# Shaping a minibinder for a Rieske domain protein

The starting design is an 85-residue minibinder that lays its first helix across several loops and strands of its target, a Rieske domain-containing protein from Nitrospinaceae.

Target sequence: MSDVKLIDLSEAPAEGEAKRVDIVHPLTEYPYRLSIYFYKNRYFVITDTCKECGASLALGEVRSPFVICSGHEHPWNFKTGLLKYDRTNSLPVYRVHVRDDGIYIEI

Starting design: GKLREAKKKNYFEIMDVLDKFQDDNDDKFEAGELPKPTVFFDELKKVFGDDFLGYDKEKETFEVRGIIYKVEYVLNDNYYNVIKQ

Predicted complex (target, then binder):
Amino acid sequence: MSDVKLIDLSEAPAEGEAKRVDIVHPLTEYPYRLSIYFYKNRYFVITDTCKECGASLALGEVRSPFVICSGHEHPWNFKTGLLKYDRTNSLPVYRVHVRDDGIYIEI
Amino acid sequence: GKLREAKKKNYFEIMDVLDKFQDDNDDKFEAGELPKPTVFFDELKKVFGDDFLGYDKEKETFEVRGIIYKVEYVLNDNYYNVIKQ
């Protein structure tokens, strides 16, 4: 597992905001399209692409702990990755580490 | 039709209660120390009042407005879901 920096803390989202971050895995070059959220004094990172319709979550409305996708208003729990009304449907979630210089994930 | 819409509305109201219940008890759910379903049923009684018609502790089912629902477990049994019976 690699710890990869997503953003500086000065760029981190506040409660009710979303931050889109695109990175490439440092070894495999696999692209990750990610959304970052802040809620109850913790950061959460999920895949930005709504599995139901393909639209961006970072462009959607944040109603913590949910984000409403920007396409067809699918509500995803950004803590668990679960779709609100079909909890057999999930998005990838990422383990977050906060360090002195920024927000990191394990990939 | 109107019956299908009423059943959807009923389910959405139940899921809002479940979401608040899980958010209020985050620390327990994150630690894998799930509250018993009867704690969730007490919250349903508070929200639905007389529309909450009771529950079966052994089957982990409850009844709201004449429809029976069951608690099931997701994400490695760390979270609740509700399904219509």
């Amino acid at each position: 597992m690699s710890d990869v920096k997503l953003i500086d803390l000065s760029e981190a989202p506040a409660e009710g905001e979303a931050k889109r971050v695109d990175i490439v895995h440092p070894l495999t070059e696999y692209p990750y399209r990610l959304s970052i959220y802040f809620y109850k004094n913790r950061y959460f990172v999920i895949t930005d692409t709504c599995k139901e319709c393909g639209a961006s979550l970072a462009l959607g409305e944040v109603r913590s702990p949910f984000v409403i996708c920007s396409g067809h208003e699918h509500p995803w729990n950004f803590k668990t990755g679960l779709l609100k009304y079909d909890r057999t449907n999930s998005l990838p979630v990422y383990r977050v580490h906060v360090r002195d210089d920024g927000i990191y994930i394990e990939i | 039709g109107k019956l299908r819409e009423a059943k959807k509305k009923n389910y959405f109201e139940i899921m809002d209660v479940l979401d608040k219940f899980q958010d209020d008890n985050d620390d327990k759910f994150e630690a894998g120390e799930l509250p018993k379903p009867t704690v969730f049923f007490d919250e349903l009684k508070k929200v639905f009042g007389d529309d909450f018609l009771g529950y079966d502790k052994e089957k982990e089912t409850f009844e709201v407005r004449g429809i029976i629902y069951k608690v099931e477990y997701v994400l490695n049994d760390n979270y609740y879901n509700v399904i219509k019976q």

Along that helix, the binder's acidic Asp16, Asp19, Asp23, Asp26 and Glu30 form salt bridges with a basic patch made of target Lys40, Arg42, Lys79, Lys84 and Arg87. Binder Phe12 and Met15 rest on target Tyr85. A loop and the fourth strand add support, with binder Leu75 against target Thr80 and Leu82, binder Tyr79 on Thr80, and binder Asn81 on target Arg87.

Every structure and verdict here is a computer prediction, with nothing measured in a lab. Each design is made from the best one so far, called the reference, and compared with it.

## The first helix and its surroundings

What does D19Y do in the middle of the helix? It makes the design inferior by the score. Binder Asp19 lies against target Phe66 while bridging Lys84 and Arg87, and with tyrosine there is no reliable predicted pose. A bulky, neutral ring is probably a poor substitute for a carboxylate held between positive charges.

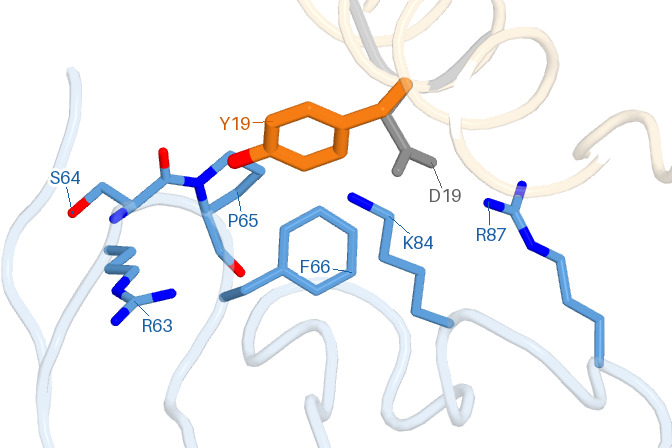
D19Y is overlaid on the earlier pose, with the old side chain gray, the new one orange, and target residues including Phe66, Lys84 and Arg87 blue. Only one of the repeated predictions is pictured each time, with dashes for its possible hydrogen bonds; the text counts only contacts that most of the models share.

How does E30Q fare, farther along the helix? This design is also inferior. Glutamine keeps the shape of binder Glu30 but lacks the charge that pairs with target Arg42, which may be why the binder can no longer be placed with confidence.

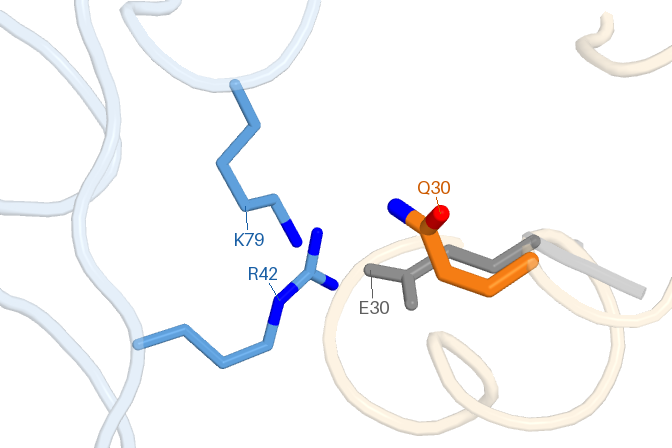
E30Q is shown with target Arg42 and Lys79.

What about M15I/D16A/D23E/E30D? The score puts the combination below the reference, and its pose is uncertain. Alanine cannot keep binder Asp16's salt bridge to target Lys84, the acids facing target Lys40, Lys79 and Arg42 change length, and the methionine on target Tyr85 and Arg87 is replaced. No single substitution can be blamed.

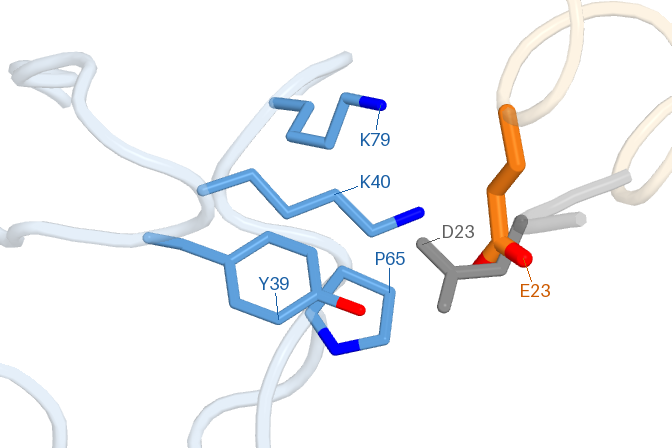
D23E is shown among target Tyr39, Lys40, Pro65 and Lys79.

Does L18M make a difference? The design is about level with the reference, which stays. Binder Leu18 only grazes target Arg87, whereas methionine settles against it. Binder Gln22 and the Tyr80 backbone also gain hydrogen bonds to that arginine, yet the added contacts bring no clear benefit.

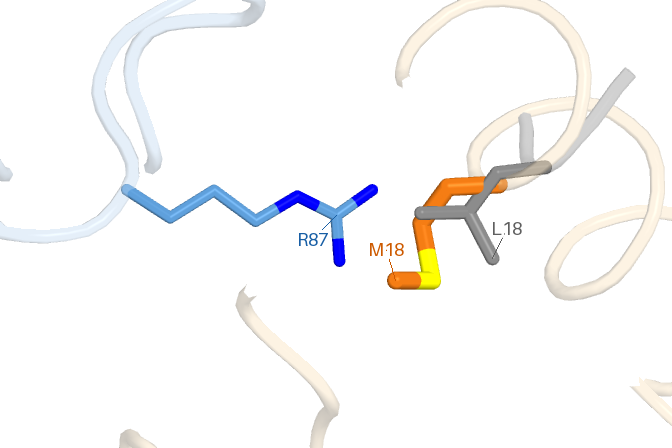
L18M is shown beside target Arg87.

What happens with D19Y/I68T/L75K/K84P, spread over helix, loop and strands? The result is inferior, with no dependable pose. It gives up binder Asp19's salt bridges and Leu75's nonpolar side chain, while the binder's own Ile68 and Lys84 have no steady target contacts to lose. D19Y is harmful alone, though the others may contribute.

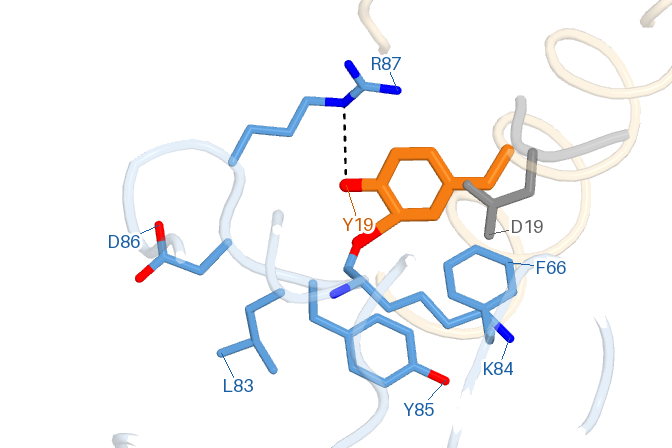
D19Y is shown with target Phe66 and the stretch from Leu83 to Arg87.

How does tryptophan compare, in L18W? By the score, it is inferior. Binder Leu18's light touch on target Arg87 gives way to an uncertain pose. Since flexible methionine is tolerated here, the large, rigid ring may simply not fit.

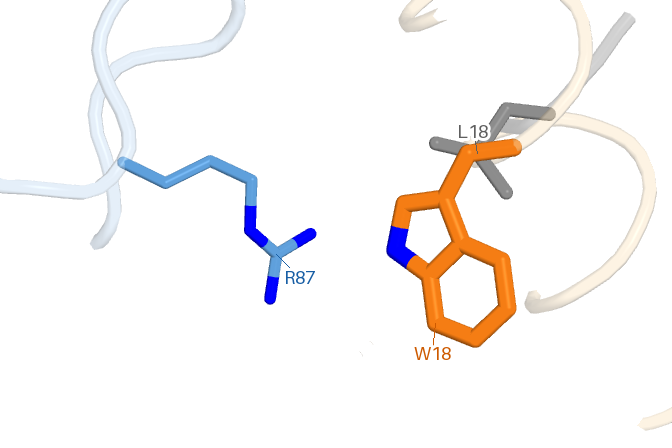
L18W is shown with target Arg87.

## The helix opposite target Arg87 and Tyr85

What comes of Q22E? The design is far superior by the score and becomes the reference. Binder Gln22 hardly reaches target Arg87, but glutamate forms a salt bridge with it, and the backbone of binder Tyr80 gains a hydrogen bond to the same residue. Because the side chain's size scarcely changes, charge is the likely cause.

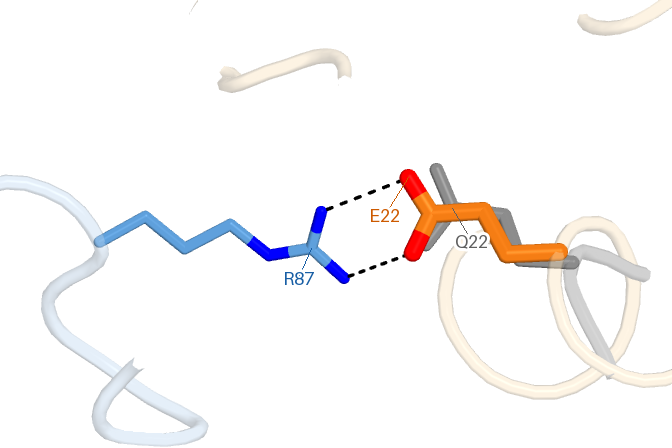
Q22E is shown next to target Arg87.

And Y11V, earlier in the helix? It proves inferior. In the reference, binder Tyr11 leans on target Tyr85, while valine makes no lasting target contact. It is probably too short to reach the ring.

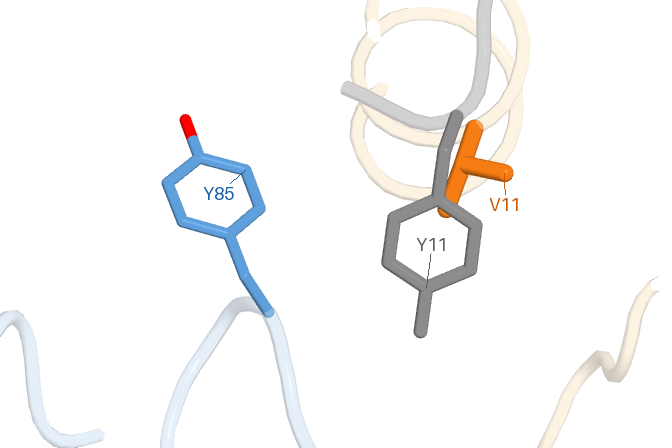
Y11V is shown with target Tyr85.

What does F12K do next door? This design is superior and takes over as the reference. Binder Lys12 lies against target Tyr85, as phenylalanine does before the change. Binder Asp16 gains a hydrogen bond to that tyrosine, while binder Asp23 loses a contact with target Pro65. Lysine's long hydrocarbon stem seems to supply enough packing without an aromatic ring.

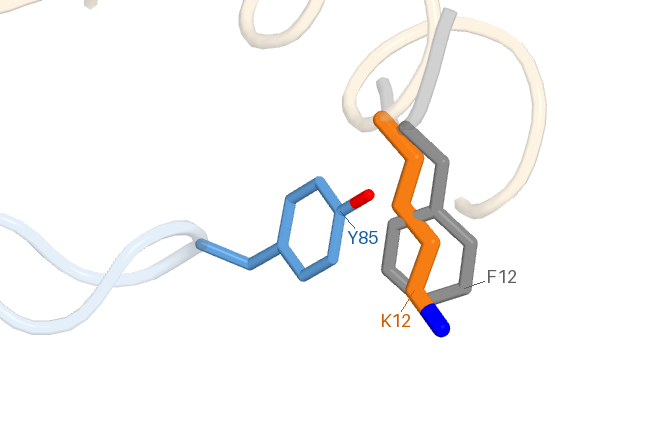
F12K is shown alongside target Tyr85.

## The loop, the fourth strand and the helix center

How does the loop respond to L75T? The score rates the design inferior. Binder Leu75 nestles against target Thr80 and Leu82, and threonine holds neither contact, presumably because it is shorter and more polar.

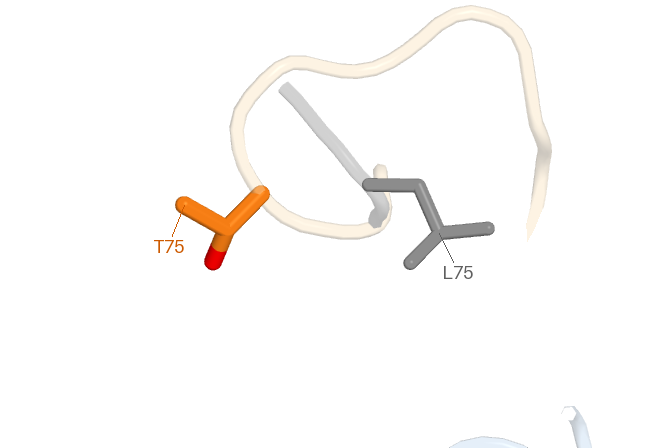
L75T is shown with the old binder overlaid on the new pose and no target residue near enough to draw.

Where does V17I/L18M/D19Y/E22Q land? It is far inferior, and no trustworthy pose emerges. Binder Val17 has no steady target contact, and L18M alone is neutral in the starting design. The likelier cause is the joint loss of binder Asp19 and Glu22, the acids that hold target Arg87, although this design does not separate the effects.

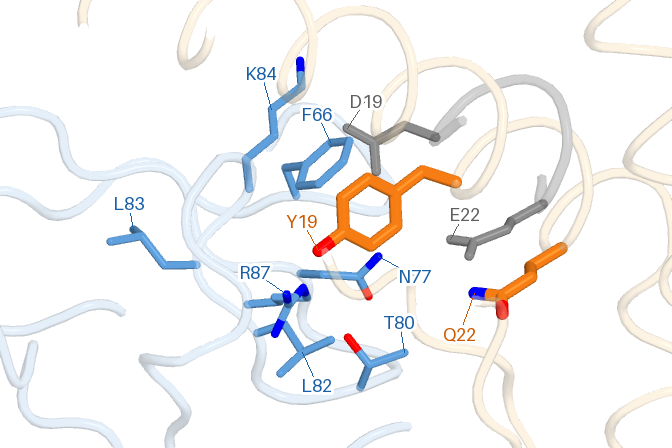
D19Y and E22Q are shown with target residues including Phe66, Lys84 and Arg87.

What of N81E, on the fourth strand? By the score, this design is far inferior. Binder Glu81 keeps asparagine's contact with target Arg87 and adds a hydrogen bond to its backbone, but it also comes close to target Asp86. Repulsion between the acids plausibly outweighs the new bond.

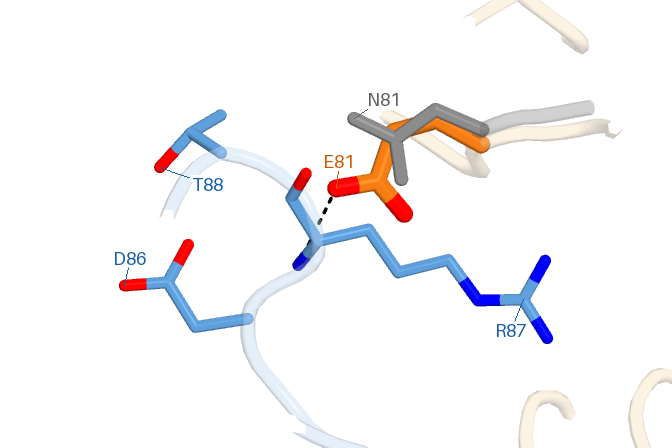
N81E is shown with target Asp86, Arg87 and Thr88.

And its neighbor, Y80E? This too falls far below the reference. Binder Tyr80 hydrogen-bonds to target Arg87 through its backbone, and with glutamate the pose becomes unreliable. That contact alone does not explain the result, since glutamate has the same backbone. The ring may help support the binder's fold.

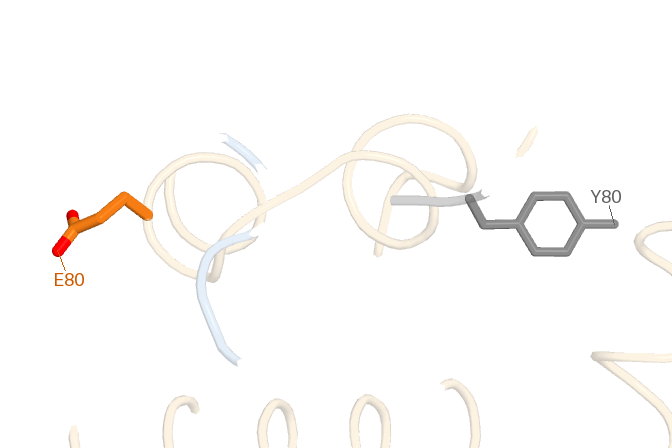
Y80E is overlaid on the earlier pose, with no target residue close enough to draw.

## The helix ends and the interface rim

What does N10T/M15I/E30Y/D77G bring? The design is superior, and all four substitutions pass into the reference. Binder Ile15 touches target Lys84 and Tyr85, replacing methionine's contacts with Tyr85 and Arg87. Binder Tyr30 gives up the salt bridge to target Arg42 but still lies against it, and binder Tyr11 gains a hydrogen bond to the target's Tyr85 backbone. Binder positions 10 and 77 make no steady target contact before or after.

An aromatic face can pair well with arginine, perhaps offering something glutamine at position 30 cannot. Still, the credit belongs to the group.

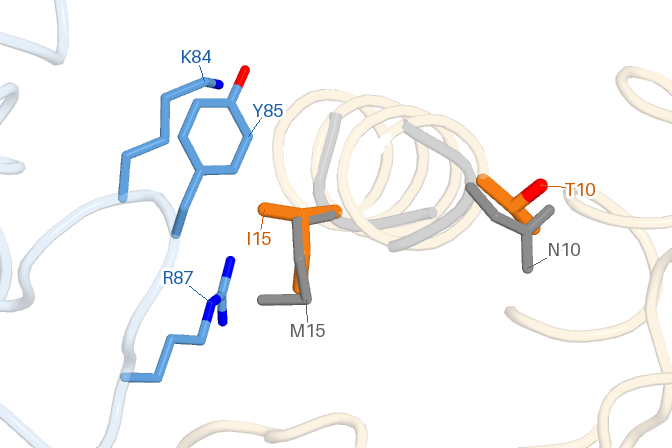
M15I and N10T are shown with target Lys84, Tyr85 and Arg87.

Does D27E shift anything? The score is essentially unchanged, so the reference stands. Binder Asp27 has no steady partner, whereas the longer glutamate forms a salt bridge with target Arg42, as binder Asp26 now does too. Extra pairing here apparently adds little.

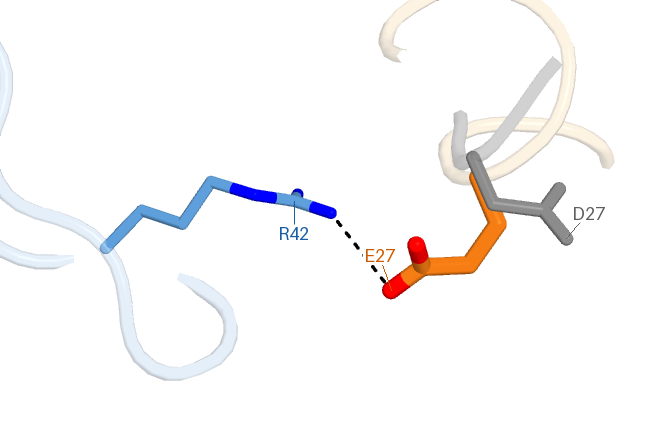
D27E is shown with target Arg42.

What about N76K in the loop? It comes out about even and is not kept. Neither side chain engages the target steadily, and new salt bridges from binder Asp26 and Asp27 to target Arg42 yield no clear gain.

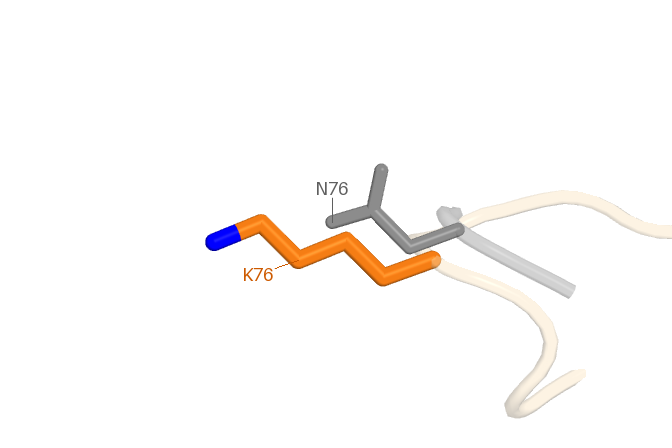
N76K is shown with no target residue within drawing range.

How does L75D compare? It is inferior to the reference. Like threonine, aspartate loses binder Leu75's contacts with target Thr80 and Leu82, which suggests that this patch prefers a sizable nonpolar partner.

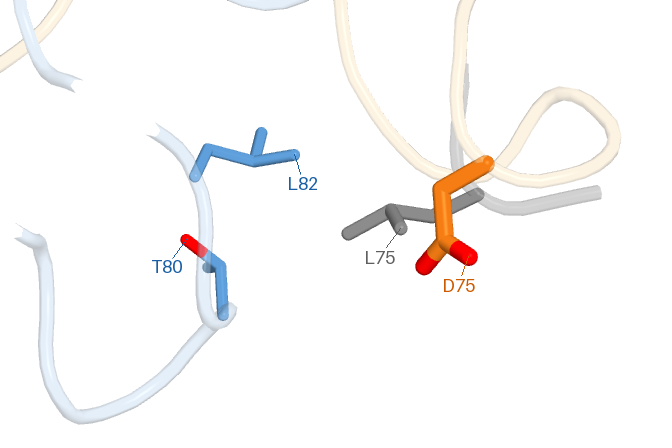
L75D is shown with target Thr80 and Leu82.

What does V39E do in the binder's second helix? The design roughly ties with the reference, which is retained. Neither valine nor glutamate makes steady contact with the target, and an added salt bridge between binder Asp26 and target Arg42 again makes little difference.

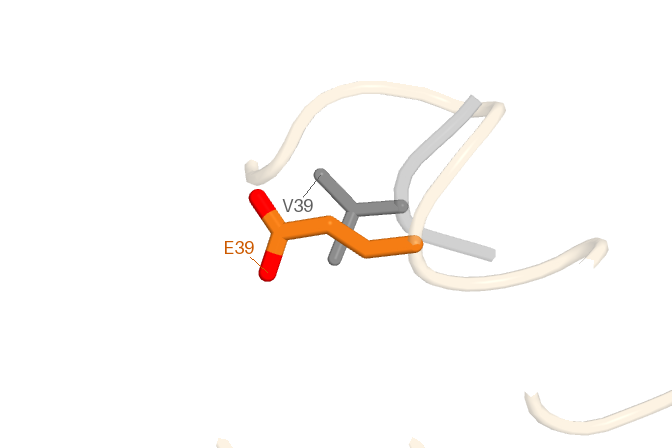
V39E is shown with no target residue near enough to include.

## What the target asks of a binder

The best design overall carries N10T/F12K/M15I/Q22E/E30Y/D77G. It is far superior to the starting design by the score, and its interface is predicted with confidence.

Final design: GKLREAKKKTYKEIIDVLDKFEDDNDDKFYAGELPKPTVFFDELKKVFGDDFLGYDKEKETFEVRGIIYKVEYVLNGNYYNVIKQ

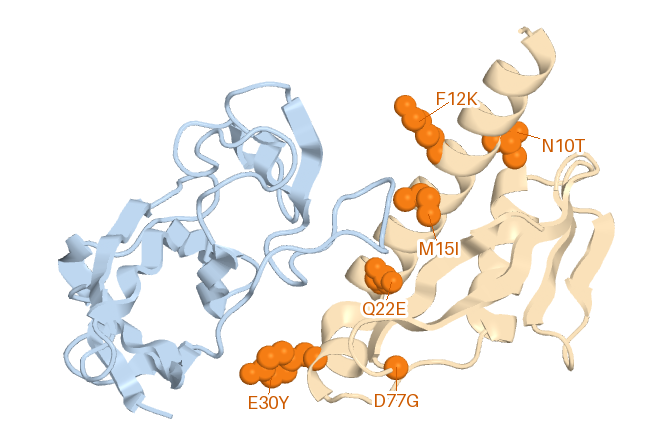
The final complex is shown with the target pale blue, the binder pale orange, and side chains that differ from the start as orange spheres.

The predictions favor a helix with carefully placed acids. Binder Asp19 and Glu22 have the clearest support: both pair with target Arg87, and Asp19 also with Lys84. Binder Asp16, Asp23 and Asp26 extend the network over target Lys84, Lys40 and Lys79, though none is tested alone.

Around those charges, the predictions favor side chains large enough to pack: binder Tyr11 and Lys12 on target Tyr85, and a nonpolar Leu75 on target Thr80 and Leu82. Binder Ile15 and Tyr30 fit as part of a group of substitutions, while binder Tyr80 and Asn81 are both preferred to glutamate.

The changes to avoid in the binder are tyrosine at 19, tryptophan at 18, glutamine at 30, valine at 11, short polar residues at 75, and glutamate at 80 or 81. Even on this basic surface, the predicted value of an acid depends on where it sits: it helps greatly at position 22, facing target Arg87, and costs heavily at position 81, where target Asp86 is also close.